Our target is thioredoxin from Pseudomonas, a small protein that reduces disulfide bonds in other proteins. The site we are looking at is mostly helical, with a few adjoining loops, and it mixes hydrophobic side chains with charged and polar ones.

Here is the target's sequence: MSEVYDLDTDKLYRELSVPNRILVVYFSAPWCGPCIGMKPIFQKLADAYSQLASFVHVDVAQSPMVAKTLNIHGVPSIAVFREGKLSKLIMGSNSYSELQRMLESELKYLG

And here is the starting binder, a nanobody: QVQLQESGGGLVQPGSSLRLSCAASGFTFSDYPMHWVRQAPGKGPEWVSIIFSDAGVSNYATSVKGRFSISRDNPSKTLYLQMNSLRPEDSAVYYCARKKKGRSFNRYSLESEYRGQGTQVTVSS

Here is the predicted structure of the unmutated complex.
């Protein structure tokens, strides 16, 4: 099972600063009913692709400055950062296969 | 209960071709990218190739690019490696692999992946 860990602002800076890496960020909140279903989907994606991308989780209630810094307006959301820049943002609930297709599209440009 | 079983290795002459197969069970095969890695005697493991769940998306180590072709058949849960223009330096045990877990940015570790017992490829002049 791959690590998905909560991100604070200091860790965010470190994660975004790693060169030649895809960073996938899942944003959730305690009030977000659809986020309950998305958590296991995101974890499965992280497990399957952990050697190709890094996966982190942000609870926007606990880390509101991270969401503000990254200009995230709603939950659930999944953001993909390439070399520290936002490459893709998917808002709302998504199936595993939808997220998998999006992620593989982002990953095929590595190397 | 993830199981991977490699086959198709053998002893061949330089310039020959071999096709390796890997039968997968115990997980939803189409949910994962799949890899080939190899290990020659006295060397650490070497990544060879990856194929995404979209079988049209693949990549290769520089040492094999243009000679090896990875493919998969998701309905039959089978991974393949077509190896052409084989050279003595391709001699190794070949493993198919699915990653377990990792934040490894620097090197392959066989302990961080599911793999089978491997299939021996020997290229001898």
């Amino acid at each position: 099972m791959s690590e998905v860990y909560d991100l604070d602002t200091d860790k965010l800076y470190r994660e975004l600063s790693v060169p030649n890496r895809i960073l996938v960020v899942y944003f959730s909140a305690p009030w977000c009913g659809p986020c309950i279903g998305m958590k296991p989907i995101f974890q499965k994606l992280a497990d399957a692709y952990s050697q190709l991308a890094s996966f982190v989780h942000v609870d926007v209630a606990q880390s509101p400055m991270v969401a503000k810094t990254l200009n995230i307006h709603g939950v659930p959301s999944i953001a993909v950062f390439r070399e520290g820049k936002l490459s893709k943002l998917i808002m709302g609930s998504n199936s595993y296969s939808e997220l998998q297709r999006m992620l593989e599209s982002e990953l095929k440009y590595l190397g | 209960q993830v199981q991977l079983q490699e086959s198709g290795g053998g002893l061949v002459q330089p310039g020959s071709s071999l096709r390796l197969s890997c039968a997968a069970s115990g997980f939803t095969f189409s949910d994962y990218p799949m890899h080939w890695v190899r290990q020659a005697p006295g060397k650490g493991p070497e990544w060879v190739s990856i194929i995404f769940s979209d079988a049209g998306v693949s990549n290769y180590a520089t040492s094999v690019k243009g000679r090896f072709s990875i493919s998969r058949d998701n309905p039959s849960k089978t991974l393949y490696l077509q190896m052409n223009s084989l050279r003595p330096e391709d001699s190794a045990v070949y493993y198919c692999a699915r990653k377990k877990k990792g934040r490894s940015f620097n090197r392959y570790s066989l302990e961080s992946e599911y793999r089978g017992q491997g299939t021996q490829v020997t290229v001898s002049s």

We number each chain sequentially, without an antibody numbering scheme. Every structure and outcome here comes from computation, and none has been checked at the bench.

At the outset, the binder's CDR1 lies against target K44, A48, Y49, Y96 and Q100. CDR2 covers target L52, E104, L107 and K108, while CDR3 reaches target Q51, R21 and the N-terminus. Each candidate is made from the best design so far, which we call the baseline, and all changes are on the binder.

We begin with D31->S in CDR1, which is predicted to bind much more weakly. The aspartate rests against target K44 and Y96, forms a salt bridge with K44, and makes backbone hydrogen bonds to Y96 and Q100. Serine is shorter and uncharged, so it may give up both packing and charge pairing, but the candidate has no reliable placement to inspect. We keep D31.

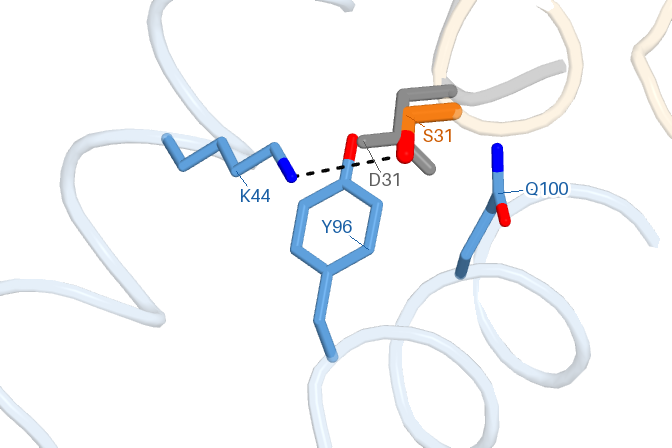
D31->S beside target K44, Y96 and Q100, with the old side chain in gray, the new one in orange and target residues in blue. In every panel, a dashed line is a polar contact in that particular model; only those that persist from model to model count as bonds in the text.

Next come R103->K and S104->G in CDR3, and predicted binding is about the same. The arginine lies against target E3 and hydrogen-bonds to Y5, whereas the lysine only brushes target S2. Position 104 goes from no lasting contact to grazing target M1 and E3, and binder K99 gains a hydrogen bond to target Q51. The arginine's contacts seem replaceable, and the baseline stands.

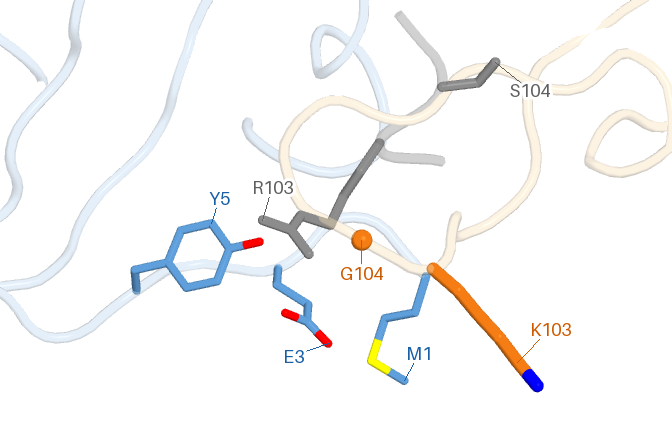
R103->K and S104->G near target M1, E3 and Y5, with the old binder overlaid on the new pose.

D54->A, in CDR2, outperforms the baseline in silico. The backbone hydrogen bond to target E104 survives, and the alanine now packs against target R101. Binder A55 gains packing and a backbone hydrogen bond with E104, and binder N59 bonds to the backbone of target L110. Plausibly, removing a negative charge beside a glutamate lets the loop settle closer. We carry A54 forward.

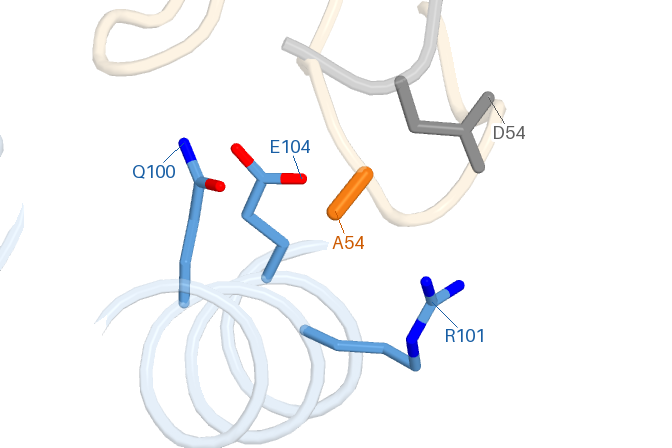
D54->A with target Q100, R101 and E104.

Together, K99->W and F105->N in CDR3 are expected to hurt. The tryptophan keeps the lysine's contact with target Q51 and adds L52, but the asparagine holds none of the phenylalanine's packing against target R21, L52 and A53. Binder I50 also leaves L52, and binder K100 loses its backbone hydrogen bond to Q51. Lost hydrophobic packing is a likely cause, though either change could be responsible, and we take neither.

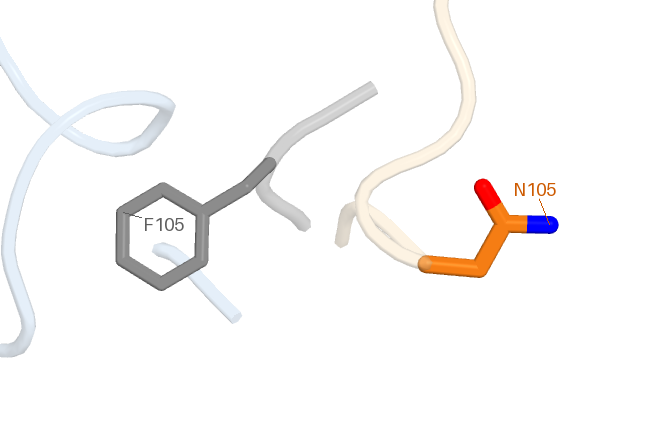
F105->N, with the old binder overlaid on the new pose and no target residue near enough to draw.

With D31->L in CDR1 and K100->Y in CDR3, predicted binding is weaker. Leucine preserves the backbone hydrogen bonds and the packing against target Y96, but loses target K44, salt bridge included. The tyrosine drops the backbone bond to target Q51 and finds no steady partner. Notice that this rejected pair costs less than serine at 31 did alone, which suggests that bulk matters there as well as charge.

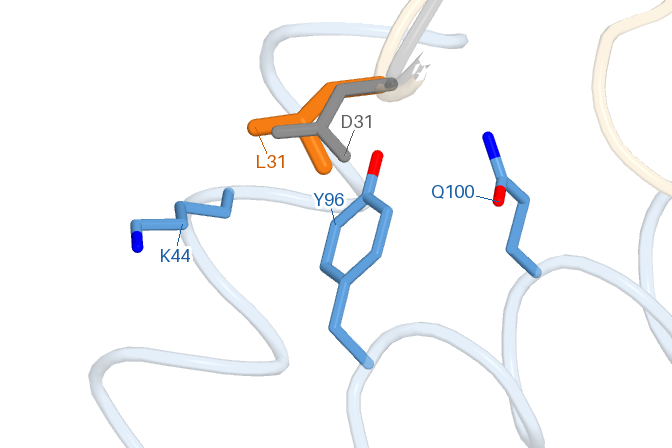
D31->L with target K44, Y96 and Q100.

Now consider I50->A in CDR2, which is predicted to destabilize the complex severely. Isoleucine sits against target L52, one hydrophobic side chain on another. Alanine's methyl group is probably too short to fill that space, and no dependable binding arrangement emerges. I50 stays.

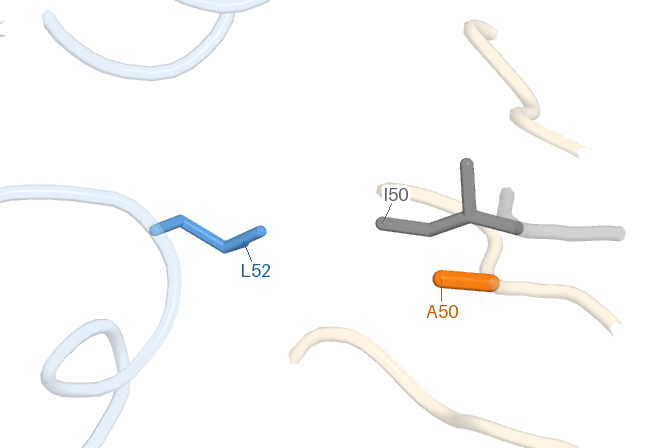
I50->A beside target L52.

The candidate with S53->N in CDR2 and R103->Q in CDR3 underperforms by a wide margin in silico. In the baseline, S53 makes a backbone hydrogen bond to target E104, while R103 no longer has a steady contact. That points toward position 53, but the pair cannot be placed on the target with confidence, so this remains an inference. We discard both.

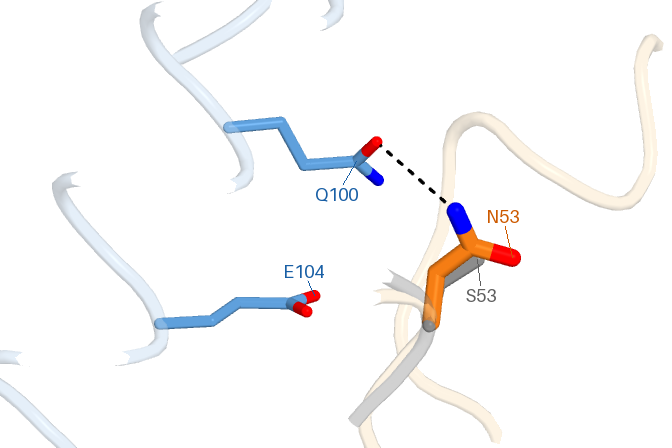
S53->N with target Q100 and E104.

V57->Q, in CDR2, leaves predicted binding essentially unchanged. Glutamine leans on target K108, as valine does. The binder shifts, losing the hydrogen bonds from its N59 to target L110 and from its K100 to target Q51, at no apparent net cost. The baseline keeps its valine.

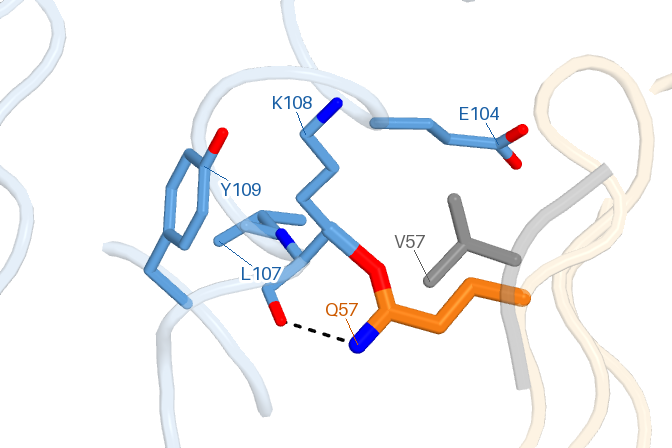
V57->Q with target E104, L107, K108 and Y109.

Combining S30->T in CDR1 with R107->I in CDR3 is expected to hurt a great deal. S30 makes a backbone hydrogen bond to target Q100, and R107 only skims target L52, L110 and G111. Both replacements branch close to the backbone and might disturb their loops, but without a trustworthy structure we cannot tell which matters. Neither is kept.

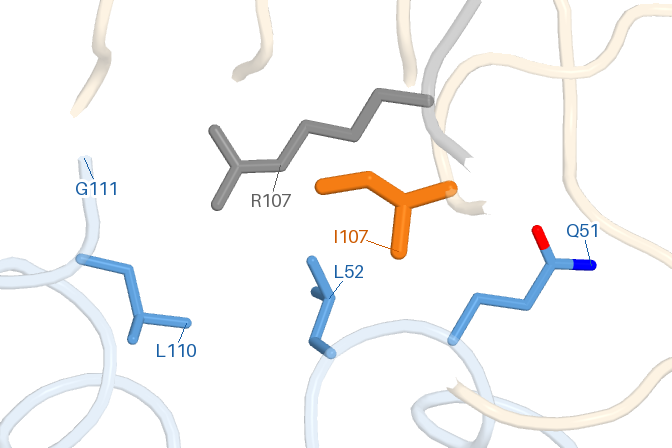
R107->I with target Q51, L52, L110 and G111.

For S53->Q in CDR2 with S112->T in CDR3, predicted binding is far weaker. S112 has just a glancing contact with target Q51, whereas S53 is held against target E104 by its backbone bond. The candidate's position is uncertain, but a larger residue at 53 again accompanies a large loss, so space there may be tight. Both serines remain.

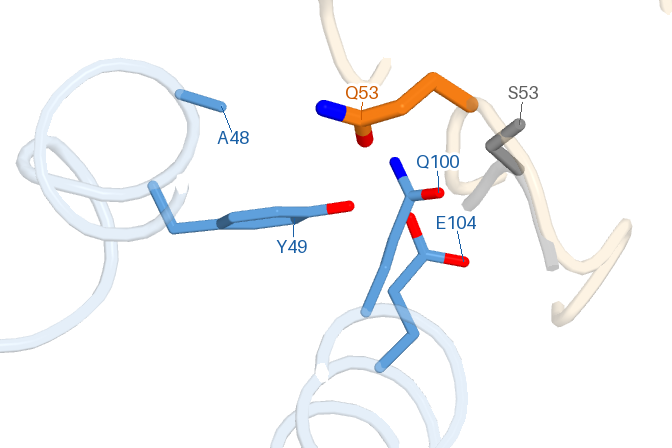
S53->Q with target A48, Y49, Q100 and E104.

S53->K in CDR2 and S104->Y in CDR3 are predicted to destabilize the complex greatly. You might expect lysine to pair with target E104, yet no convincing complex forms. The existing bond uses the backbone, so a long side chain may simply crowd it. Tyrosine also adds bulk where binder S104 lightly touches target Q51, and could share the blame. The baseline holds.

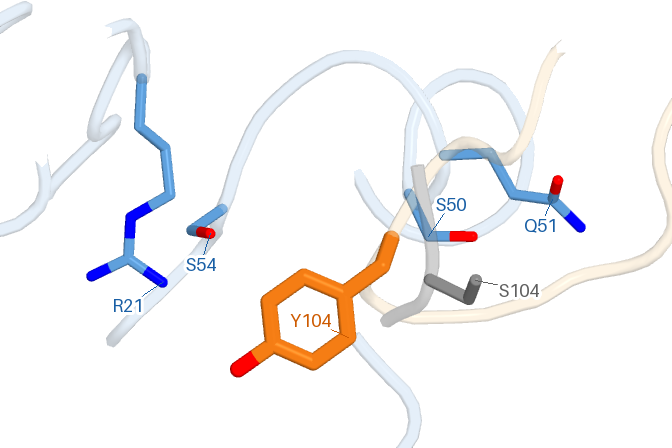
S104->Y near target R21, S50, Q51 and S54, with the candidate overlaid on the earlier design's pose.

When we make F52->R in CDR2 and R107->N in CDR3, the candidate underperforms heavily in silico. The phenylalanine ring lies against target E104 and L107, while R107 sits at the fringe of the interface. We get no credible picture of the new contacts. A charged group probably suits the ring's place poorly, although both candidates that replace R107 fare badly. We retain both original residues.

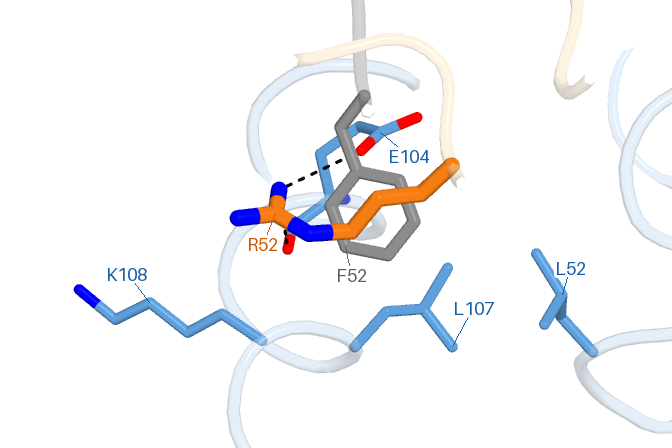
F52->R with target L52, E104, L107 and K108.

With V57->S in CDR2 and K99->L in CDR3, the nanobody is predicted to bind more tightly. Serine gives up the packing against target K108, and leucine only grazes target Q51, where lysine packed. The binder shifts and its H35 gains a hydrogen bond to Q51, while its K100, K101 and G102 lose contacts with target Q51, D47 and S50, respectively. These contacts do not readily explain the gain, and we cannot credit either change alone. Both enter the baseline.

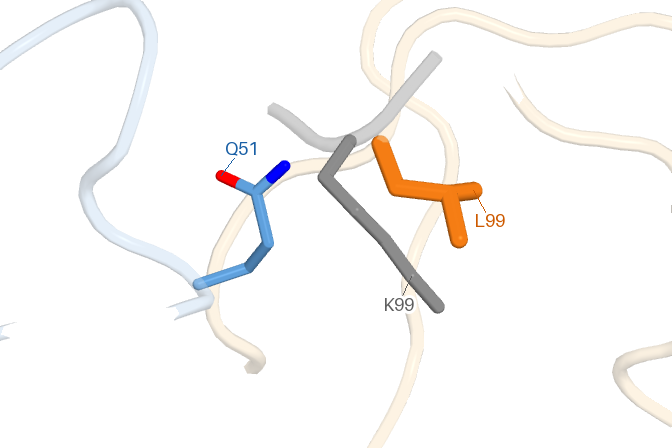
K99->L beside target Q51.

Y32->Q in CDR1, paired with K100->I in CDR3, makes predicted binding much weaker. The tyrosine covers target A48, while K100 makes only faint contact with target S50 and Q51. A flexible, polar glutamine may be a poor substitute for a flat ring over alanine, though the candidate's structure is too uncertain to confirm that. We set it aside.

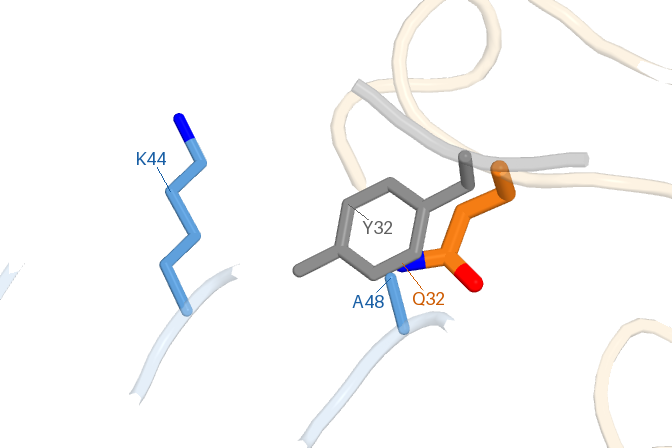
Y32->Q with target K44 and A48.

The neighboring CDR2 changes A54->S and A55->T are predicted to stabilize the complex. Serine keeps alanine's contacts with target R101 and E104, adds packing against Q100, and hydrogen-bonds to R101 through both backbone and side chain. Threonine keeps the packing and backbone bond to E104. The new contacts suggest that a small hydroxyl suits position 54, but the changes come together, and we carry both forward.

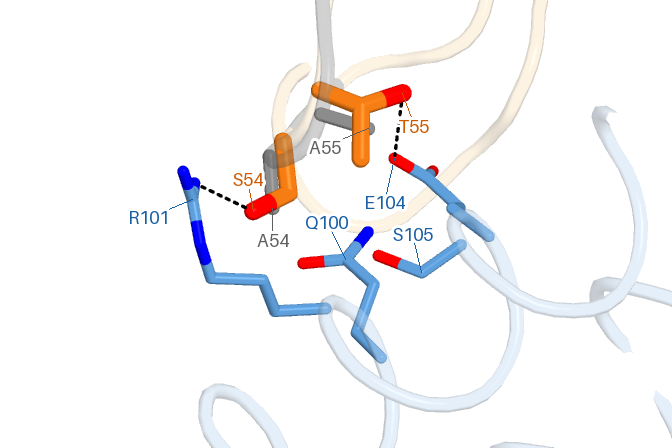
A54->S and A55->T with target Q100, R101, E104 and S105.

T55->E, in the same loop, performs on a par with the baseline in silico. Glutamate maintains the contacts with target E104, adds packing against S105 and forms a salt bridge with K108. Meanwhile, binder S54 gains a hydrogen bond to E104 but loses its bonds to target R101 and its packing against Q100. Gains and losses appear to cancel, so T55 stays.

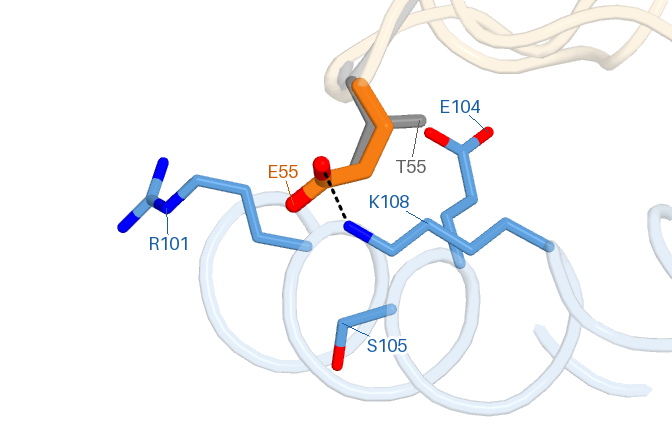
T55->E with target R101, E104, S105 and K108.

S57->Q in CDR2 is expected to hurt. Serine scarcely reaches target K108, while glutamine packs against it, so the contacts alone do not account for the loss. Recall that glutamine matched valine in an earlier baseline; both lean on K108, and that contact may bring little benefit. We keep the serine.

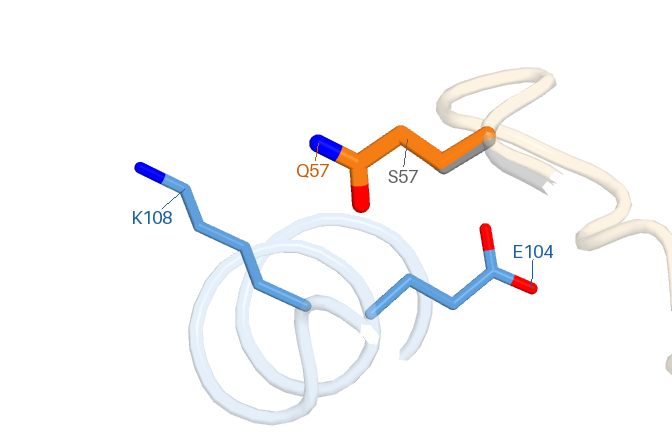
S57->Q with target E104 and K108.

I50->L in CDR2 makes little difference to predicted binding. Leucine touches target L52 more lightly than isoleucine does. Set beside the alanine result, this suggests that hydrophobic bulk matters here more than exact shape. The baseline retains I50.

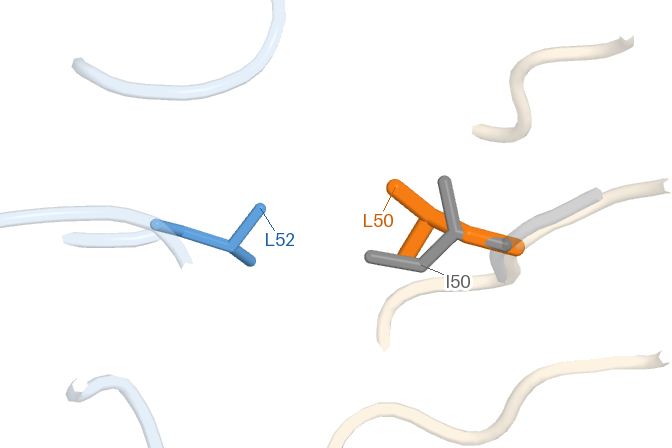
I50->L beside target L52.

The best design of the series is therefore the one carrying D54->S, A55->T, V57->S and K99->L relative to the start. It far outperforms the starting design in silico, and its interface is predicted with moderate confidence.

Here is its sequence: QVQLQESGGGLVQPGSSLRLSCAASGFTFSDYPMHWVRQAPGKGPEWVSIIFSSTGSSNYATSVKGRFSISRDNPSKTLYLQMNSLRPEDSAVYYCARLKKGRSFNRYSLESEYRGQGTQVTVSS

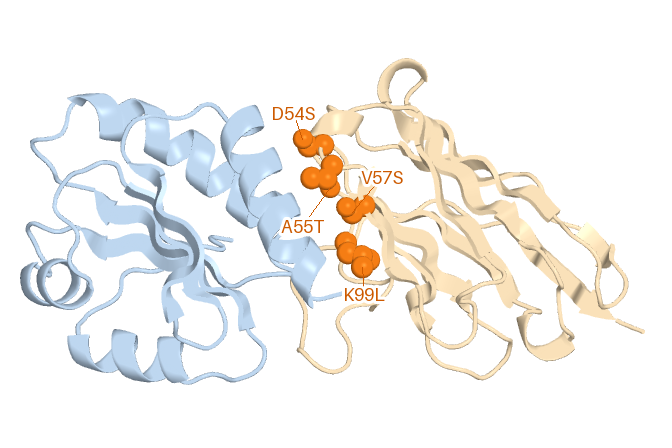
The whole final complex, with the target in pale blue, the binder in pale orange and the side chains that differ from the start as orange spheres.

So what does this target want from a binder? The predictions favor an interface carried by CDR1 and CDR2. In CDR1, that means aspartate at 31 against target K44 and Y96, backbone bonds from 30 and 31 to target Q100, and probably a ring at 32 over target A48. In CDR2, it means a bulky aliphatic residue at 50 and probably an aromatic one at 52, covering target L52 and L107. Binder positions 53 to 55 hold target E104 through backbone bonds, with serine favored at 53, a small uncharged residue at 54, and more latitude at 55. Serine at 57 and leucine at 99 are favored as a pair.

The predictions argue against shrinking binder position 31 or 50, putting aspartate at 54, or trading serine for glutamine at 57. With less certainty, because those changes come in pairs, they also argue against enlarging 53, putting a charge at 52, or replacing binder F105 or R107.